# Substitutions in an antibody Fv against a molybdopterin synthase sulfur carrier subunit

The target was the molybdopterin synthase sulfur carrier subunit from Desulfuromonadia, modelled with this sequence: MQVTIKLFAALRWKLFEEEVREYPEGTTVAQLAADLGIPAPEIGIRLVNGRHCPFEQVLQDGDTVFLMPPIGGG

The starting antibody Fv had these chains: VH: EVQLVESGPSLVKPSQTLSLTCSVTGDSVTTNSRNWIRKFPGNKLEFMGYIHSIGIPYYKPSLKSRISITRDTSKNQYFLQLNSVTAEDTATYYCARFSSIIRSSSRIKDYWGQGTSVTVSS VL: DIQMTQTTSSLSASLGDGITISCRASQDISKFLNWYQQKPDGTVKLLIYYASKLASGVPSRFSGSGSGTDYSLTISNLEQEDIATYFCQQSRKSPRTFGGGTKLEIK

Predicted complex (target, then binder):
Amino acid sequence: MQVTIKLFAALRWKLFEEEVREYPEGTTVAQLAADLGIPAPEIGIRLVNGRHCPFEQVLQDGDTVFLMPPIGGG
Amino acid sequence: EVQLVESGPSLVKPSQTLSLTCSVTGDSVTTNSRNWIRKFPGNKLEFMGYIHSIGIPYYKPSLKSRISITRDTSKNQYFLQLNSVTAEDTATYYCARFSSIIRSSSRIKDYWGQGTSVTVSS
Amino acid sequence: DIQMTQTTSSLSASLGDGITISCRASQDISKFLNWYQQKPDGTVKLLIYYASKLASGVPSRFSGSGSGTDYSLTISNLEQEDIATYFCQQSRKSPRTFGGGTKLEIK
Repeated sequence: MQVTIKLFAALRWKLFEEEVREYPEGTTVAQLAADLGIPAPEIGIRLVNGRHCPFEQVLQDGDTVFLMPPIGGG
Repeated sequence: EVQLVESGPSLVKPSQTLSLTCSVTGDSVTTNSRNWIRKFPGNKLEFMGYIHSIGIPYYKPSLKSRISITRDTSKNQYFLQLNSVTAEDTATYYCARFSSIIRSSSRIKDYWGQGTSVTVSS
Repeated sequence: DIQMTQTTSSLSASLGDGITISCRASQDISKFLNWYQQKPDGTVKLLIYYASKLASGVPSRFSGSGSGTDYSLTISNLEQEDIATYFCQQSRKSPRTFGGGTKLEIK
């Protein structure tokens, strides 16, 4: 499945601003973050298709995932 | 430099299991998806499946009942097992790393092994 | 599975010429289309990804275009080293699928 990943602030400076990646079915937001090498504590906001989600959210084909650092972090 | 090398038998009998190894150097087997592709006589390419960097395999549906893709991170290797082979599985088998990470231009490159020829025959 | 069609199985051209190879998908692949070069010795190289983006180390005489279901690879100023078979591959939907290939010969 294809997932669009959008990174904000400090998360994007070492990686990318927006990228599409392929993941197997059943992949979670937590597994996506681990794939990017982003430790969970560095992620304060998680959106899937514009809606807040837990790390356990299972991704679907065509999902857009937005990750942002904690408030005040940057 | 990243290199992928296939190894395994060149001849397998019908109904047996084909087992191939991809040995990876210059890179960790965990940093990208690791793929198996085969080329049939007549030059048609078929993507067989992968093991994702997160450790979860994907298999082409038509092969799912008889394929297994695994890895050994300590040996930096990954493997193909294809059960119940027939003459139709005669092909050149490739291991490959497709780029799934878009960063700088230096990271947008695929790596393929040279391929290993496998014949399924009595 | 998404079927990929390359209607031209072989091309013959002269050094310095330009050629275009077409690839059609059975459904919209939204530019998730890659072009590969396979040399006669079996060596495989990514040329173009995401329909039009040049892979690392690939000369600018290679270019890609297209959207939806119709895509093309253009090679300008053909060189001897361009003797190869060229495959398109879609990466929009699993499993990835390849076109039948286009063999390029240089006279």

Residues are numbered sequentially along each chain rather than by an antibody scheme. Binder residues carry the label VH or VL, and unlabelled residues belong to the target.

At the starting site, CDR-H2 met the end of a target strand, the following loop and a helix. VH H52 hydrogen-bonded to the backbone of E22 and rested against Y23 and P24, while VH I56 also lay on P24. At the helix, VH S53 hydrogen-bonded to D35, and VH I54 packed against Q31 and D35. VL F32 covered V20, and the backbone of VL S91 bonded to Q2. VL R92 formed a salt bridge with D61, and E22 received a hydrogen bond from VL S94 and a salt bridge from VL R96.

All structures and effects on binding were computed by structure prediction, and none was measured. Each mutant was made from and compared with the working design, the best sequence up to that point.

## 1. VH position 54

The first mutant changed I to A at position 54 of VH, where isoleucine lay against Q31 and D35 on the target helix. It was predicted to bind more weakly and was set aside. No reliable pose emerged, but alanine's lone methyl group probably could not cover the same surface.

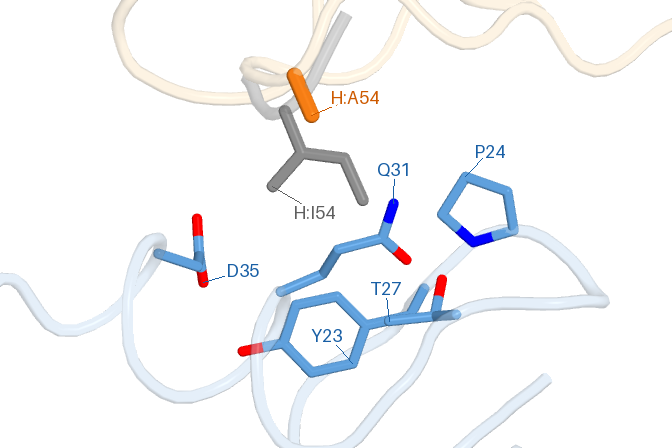
VH I to A at position 54 near target Q31 and D35, with the old side chain gray, the new one orange and target residues blue. Throughout, dashed lines are the polar contacts of just the one model drawn; the text follows the consensus of the predictions, so the two can differ.

## 2. VH position 54

The same helix contact was altered by I to L at position 54 of VH. Predicted binding was reduced, and the model could not place the mutant with confidence. Leucine matches isoleucine in size and hydrophobicity but branches farther from the backbone, so the fit against Q31 and D35 may have depended on shape.

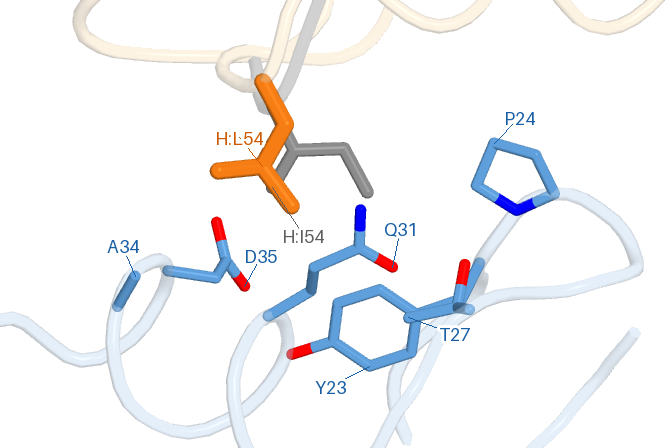
VH I to L at position 54, with target P24, T27, Q31 and D35.

## 3. VH position 102 and VL position 94

This mutant combined I to Y at position 102 of VH with S to R at position 94 of VL. The isoleucine, in CDR-H3, had no stable target contact, whereas the serine hydrogen-bonded to E22. The pair was computed to be unfavorable and was dropped. The pose was uncertain: a long arginine might have crowded E22, already paired with VL R96, but the tyrosine could equally have been responsible.

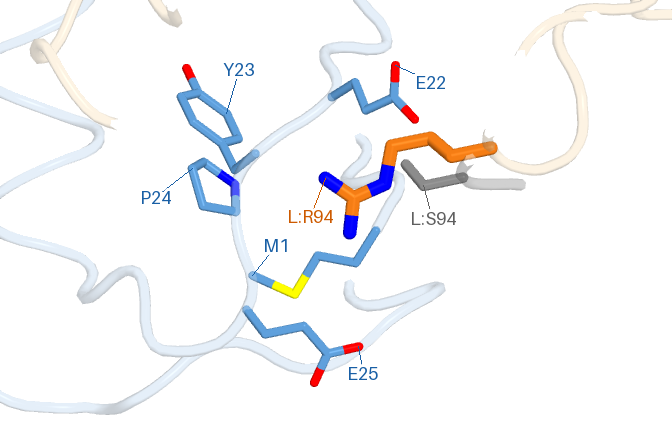
VL S to R at position 94, with target M1, E22 and Y23.

## 4. VH positions 50 and 57

Y to F at position 50 of VH was paired with P to A at position 57. The tyrosine had only grazed E22, Y23 and P24, and the proline had brushed P24. Predicted binding was weaker, so neither substitution was kept. No dependable pose was obtained, and such marginal contacts did not explain the loss.

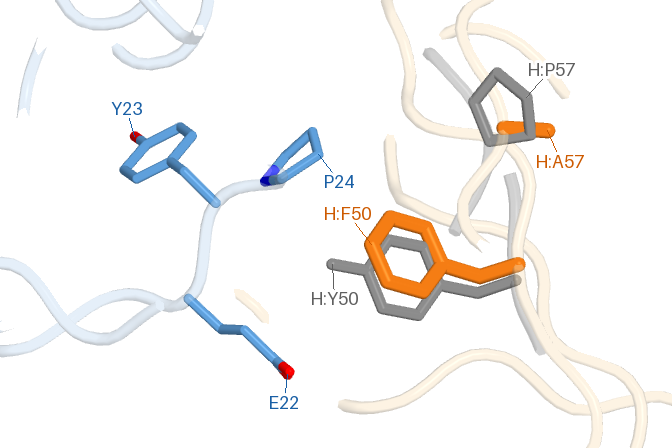
VH Y to F at position 50 and P to A at position 57, overlaid on the working design's pose near target E22, Y23 and P24.

## 5. VH positions 50 and 57

The same peripheral residues near P24 were next changed from Y to H at position 50 and from P to N at position 57. Predicted binding was essentially unchanged, and the working design stayed.

Neither new residue held a target contact. Elsewhere, VH S100 and VH I102 formed main-chain hydrogen bonds with the backbones of E22 and V20, respectively, and VH I102 packed on R21. The original tyrosine and proline thus appeared dispensable, at least with these polar replacements.

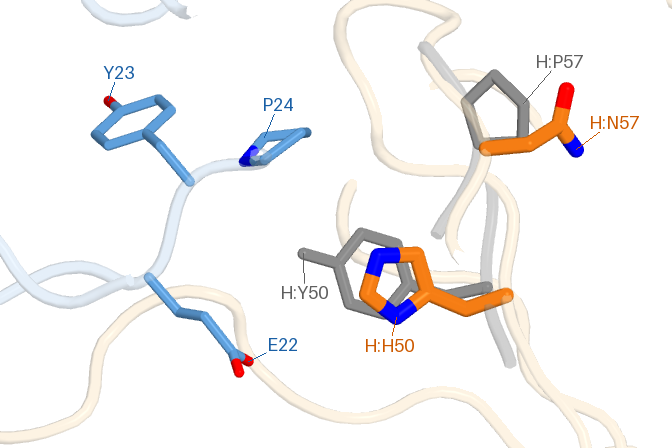
VH Y to H at position 50 and P to N at position 57, with target E22, Y23 and P24.

## 6. VH position 102 and VL position 32

Here I to F at position 102 of VH accompanied F to L at position 32 of VL. The isoleucine lacked a steady partner, while the phenylalanine rested on V20. The combination was predicted to diminish binding and was not retained. Without a credible pose, an added ring in CDR-H3 could not be distinguished from a lost ring in CDR-L1 as the cause.

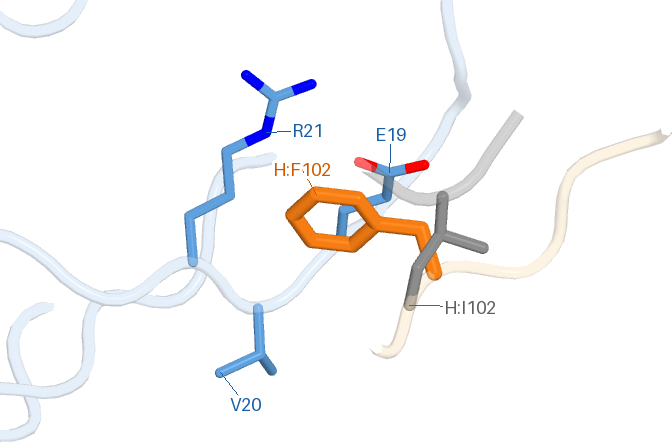
VH I to F at position 102, with target E19, V20 and R21.

## 7. VH position 52

H to D at position 52 of VH replaced the histidine that bonded to the E22 backbone and lay against Y23 and P24. The mutant was predicted to bind more weakly and was discarded. Its placement was unresolved, but aspartate lacks both the ring and the side-chain hydrogen-bond donor. It would also bring negative charge toward the acidic E22 and D35.

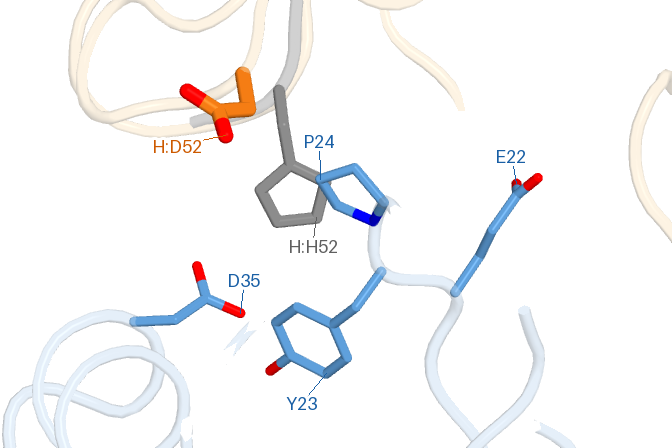
VH H to D at position 52, overlaid on the working design's pose near target E22, Y23, P24 and D35.

## 8. VH position 53 and VL position 32

S to N at position 53 of VH came with F to H at position 32 of VL. The serine had hydrogen-bonded to D35, and the phenylalanine had covered V20. Predicted binding remained about level, and the mutant was not adopted.

Asparagine, also a donor, preserved the bond to D35, while histidine only skimmed Q2. VH S100 and VH I102 again paired with the target backbone, and VH I102 packed on Q2, but VL S94 lost its bond to E22. These gains and losses may have cancelled.

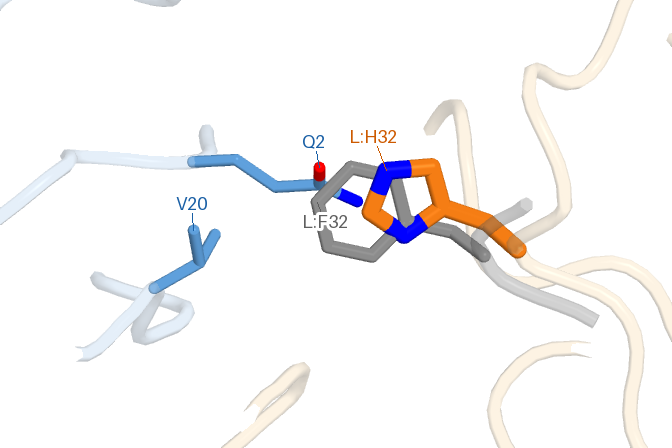
VL F to H at position 32, with target Q2 and V20.

## 9. VH position 54

I to R at position 54 of VH put a positive charge where isoleucine had packed on Q31 and D35. The substitution was computed to be unfavorable, and isoleucine stayed. Although arginine could in principle pair with D35, no trustworthy pose resulted. Together with alanine and leucine, this suggested a preference for isoleucine's compact, beta-branched shape.

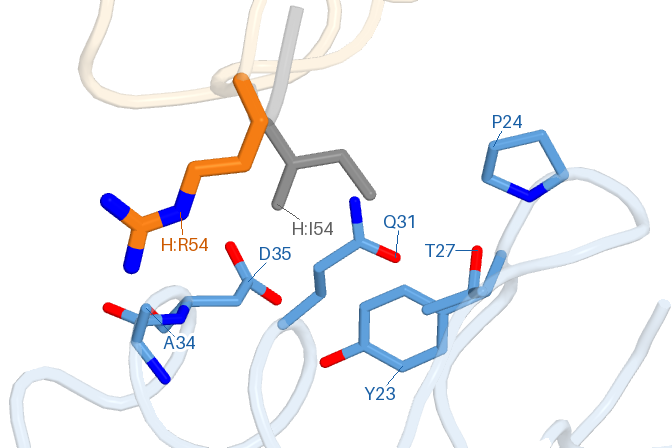
VH I to R at position 54, overlaid on the working design's pose near target Q31, A34 and D35.

## 10. VH position 50

Y to S at position 50 of VH removed the ring that lightly touched E22, Y23 and P24. Predicted binding showed little change, leaving the starting sequence as the working design.

Serine made no lasting contact. The VH S100 backbone bonded to that of E22, and the backbones of VH I102 and VH R103 bonded to that of V20, while the bond from VL S94 to E22 disappeared. The ring apparently contributed little that could not be made up elsewhere.

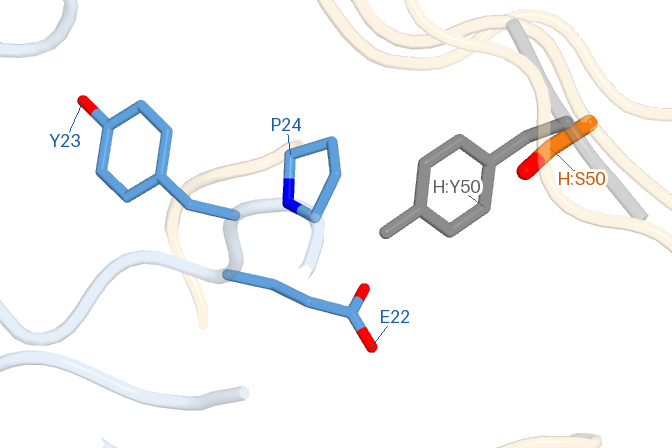
VH Y to S at position 50, with target E22, Y23 and P24.

## 11. VH positions 102 and 103

This mutant carried I to L at position 102 and R to G at position 103 of VH. Neither original residue had a persistent target contact. It was predicted to bind much more tightly and became the working design.

VH L102 packed on V20 and formed a backbone-to-backbone hydrogen bond with it, while VH G103 lay lightly against E18 and E19. VH I101 gained packing on Q2 and E22. CDR-H3 seemed to have settled along the edge of the target strand. Backbone pairing had appeared earlier without predicted benefit, so the accompanying side-chain packing probably mattered. Neither substitution could be credited alone.

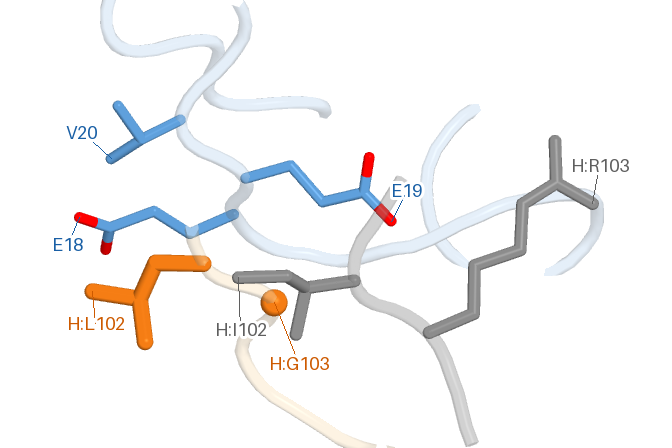
VH I to L at position 102 and R to G at position 103, with the earlier binder overlaid on the mutant's pose near target E18, E19 and V20.

## 12. VH positions 102 and 104

L to Y at position 102 of VH was combined with S to N at position 104. The leucine had packed on V20 and bonded to its backbone, whereas the serine had no regular partner. Predicted binding was sharply reduced, and the working design was retained.

Tyrosine nevertheless kept both interactions with V20. Asparagine grazed E17 and E18, and the VL R92 backbone gained a bond to Q2, so the contacts did not account for the decline. Every mutant with an aromatic residue at VH position 102 had weaker predicted binding, hinting at excess bulk, although each also carried another substitution.

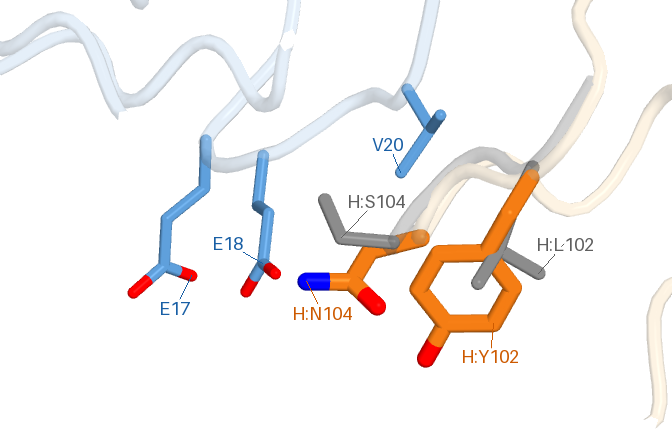
VH L to Y at position 102 and S to N at position 104, with target E17, E18 and V20.

## 13. VH positions 101 and 103

I to S at position 101 of VH was made together with G to R at position 103. The isoleucine had packed across Q2, V20 and E22, and the glycine had just reached E18 and E19. Predicted binding was roughly the same, and the pair was not carried forward.

VH S101 now lay against E19, while the restored VH R103 formed a salt bridge with E18 and packed on V20. VH S100 gained contact with R21, and VH L102 with Q2. These interactions may have compensated for the missing isoleucine, and glycine was evidently not essential in this combination.

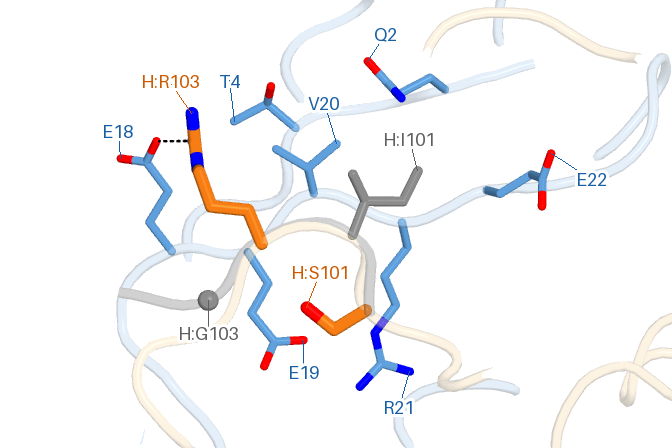
VH I to S at position 101 and G to R at position 103, with target Q2, E18, E19, V20, R21 and E22.

## 14. VH position 101

I to V at position 101 of VH shortened the side chain spanning Q2, V20 and E22 by one carbon. This was predicted to diminish binding, so isoleucine remained. Valine packed on V20 and paired with its backbone but no longer reached Q2 or E22. That reach probably mattered when, unlike in the serine mutant, no second substitution offered compensation.

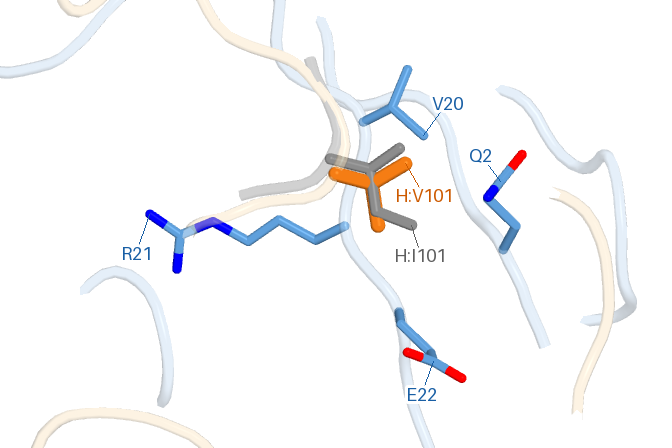
VH I to V at position 101, with target Q2, V20, R21 and E22.

## 15. VH position 106

S to E at position 106 of VH introduced an acid at a CDR-H3 site with no consistent target contact. Predicted binding was improved, and the mutant became the working design.

The glutamate made no steady contact either. VH S100 gained a hydrogen bond to R21, and VL F32 lost its packing on V20. The effect was presumably indirect, perhaps through the conformation or charge balance of this arginine-containing loop, but the contacts did not establish a mechanism.

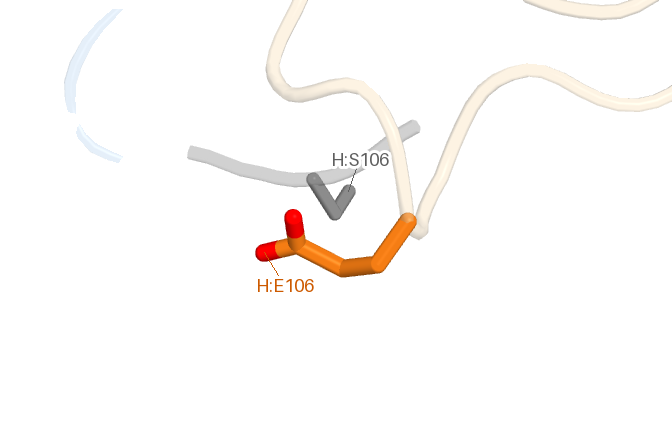
VH S to E at position 106, with no target residue near enough to be drawn.

## The resulting design and the target's preferences

The best design overall had these chains: VH: EVQLVESGPSLVKPSQTLSLTCSVTGDSVTTNSRNWIRKFPGNKLEFMGYIHSIGIPYYKPSLKSRISITRDTSKNQYFLQLNSVTAEDTATYYCARFSSILGSSERIKDYWGQGTSVTVSS VL: DIQMTQTTSSLSASLGDGITISCRASQDISKFLNWYQQKPDGTVKLLIYYASKLASGVPSRFSGSGSGTDYSLTISNLEQEDIATYFCQQSRKSPRTFGGGTKLEIK

It retained three VH substitutions: I to L at position 102, R to G at position 103 and S to E at position 106. Its interface was modelled with confidence, and its predicted binding was far stronger than that of the starting Fv.

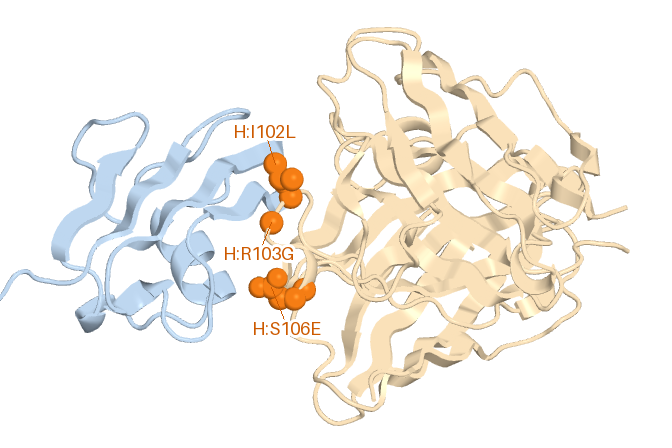
The final complex, with the target pale blue, the binder pale orange and side chains that differ from the start as orange spheres.

The predictions favored a CDR-H3 lying along the target strand, with aliphatic side chains accompanying its backbone bonds. VH I101 and VH L102 both paired with and packed on V20, and isoleucine had the length to reach Q2 and E22. Alongside them, VH S100 hydrogen-bonded to E19 and R21, and VH R107 formed a salt bridge with E19 despite lying near the like-charged R21. Glutamate was preferred to serine at VH position 106 without touching the target.

In CDR-H2, the predictions favored the donor and ring of VH H52 and the shape of VH I54, which finally packed on P24, T27, Q31 and D35. VH I56 covered P24, and either serine or asparagine at VH position 53 could bond to D35. VH Y50 ended up against E22 but had earlier been replaceable. VL supplied R92 for D61, R96 and S94 for E22, and F32 and the S91 backbone for Q2, although none of these was tested alone.

The predictions argued against aspartate at VH position 52, against alanine, leucine or arginine at VH position 54, and against shortening VH I101 without compensation. Less certainly, they disfavored aromatic residues at VH position 102 and arginine at VL position 94. Even on this acidic surface, the predictions favored close fit over simply adding positive charge.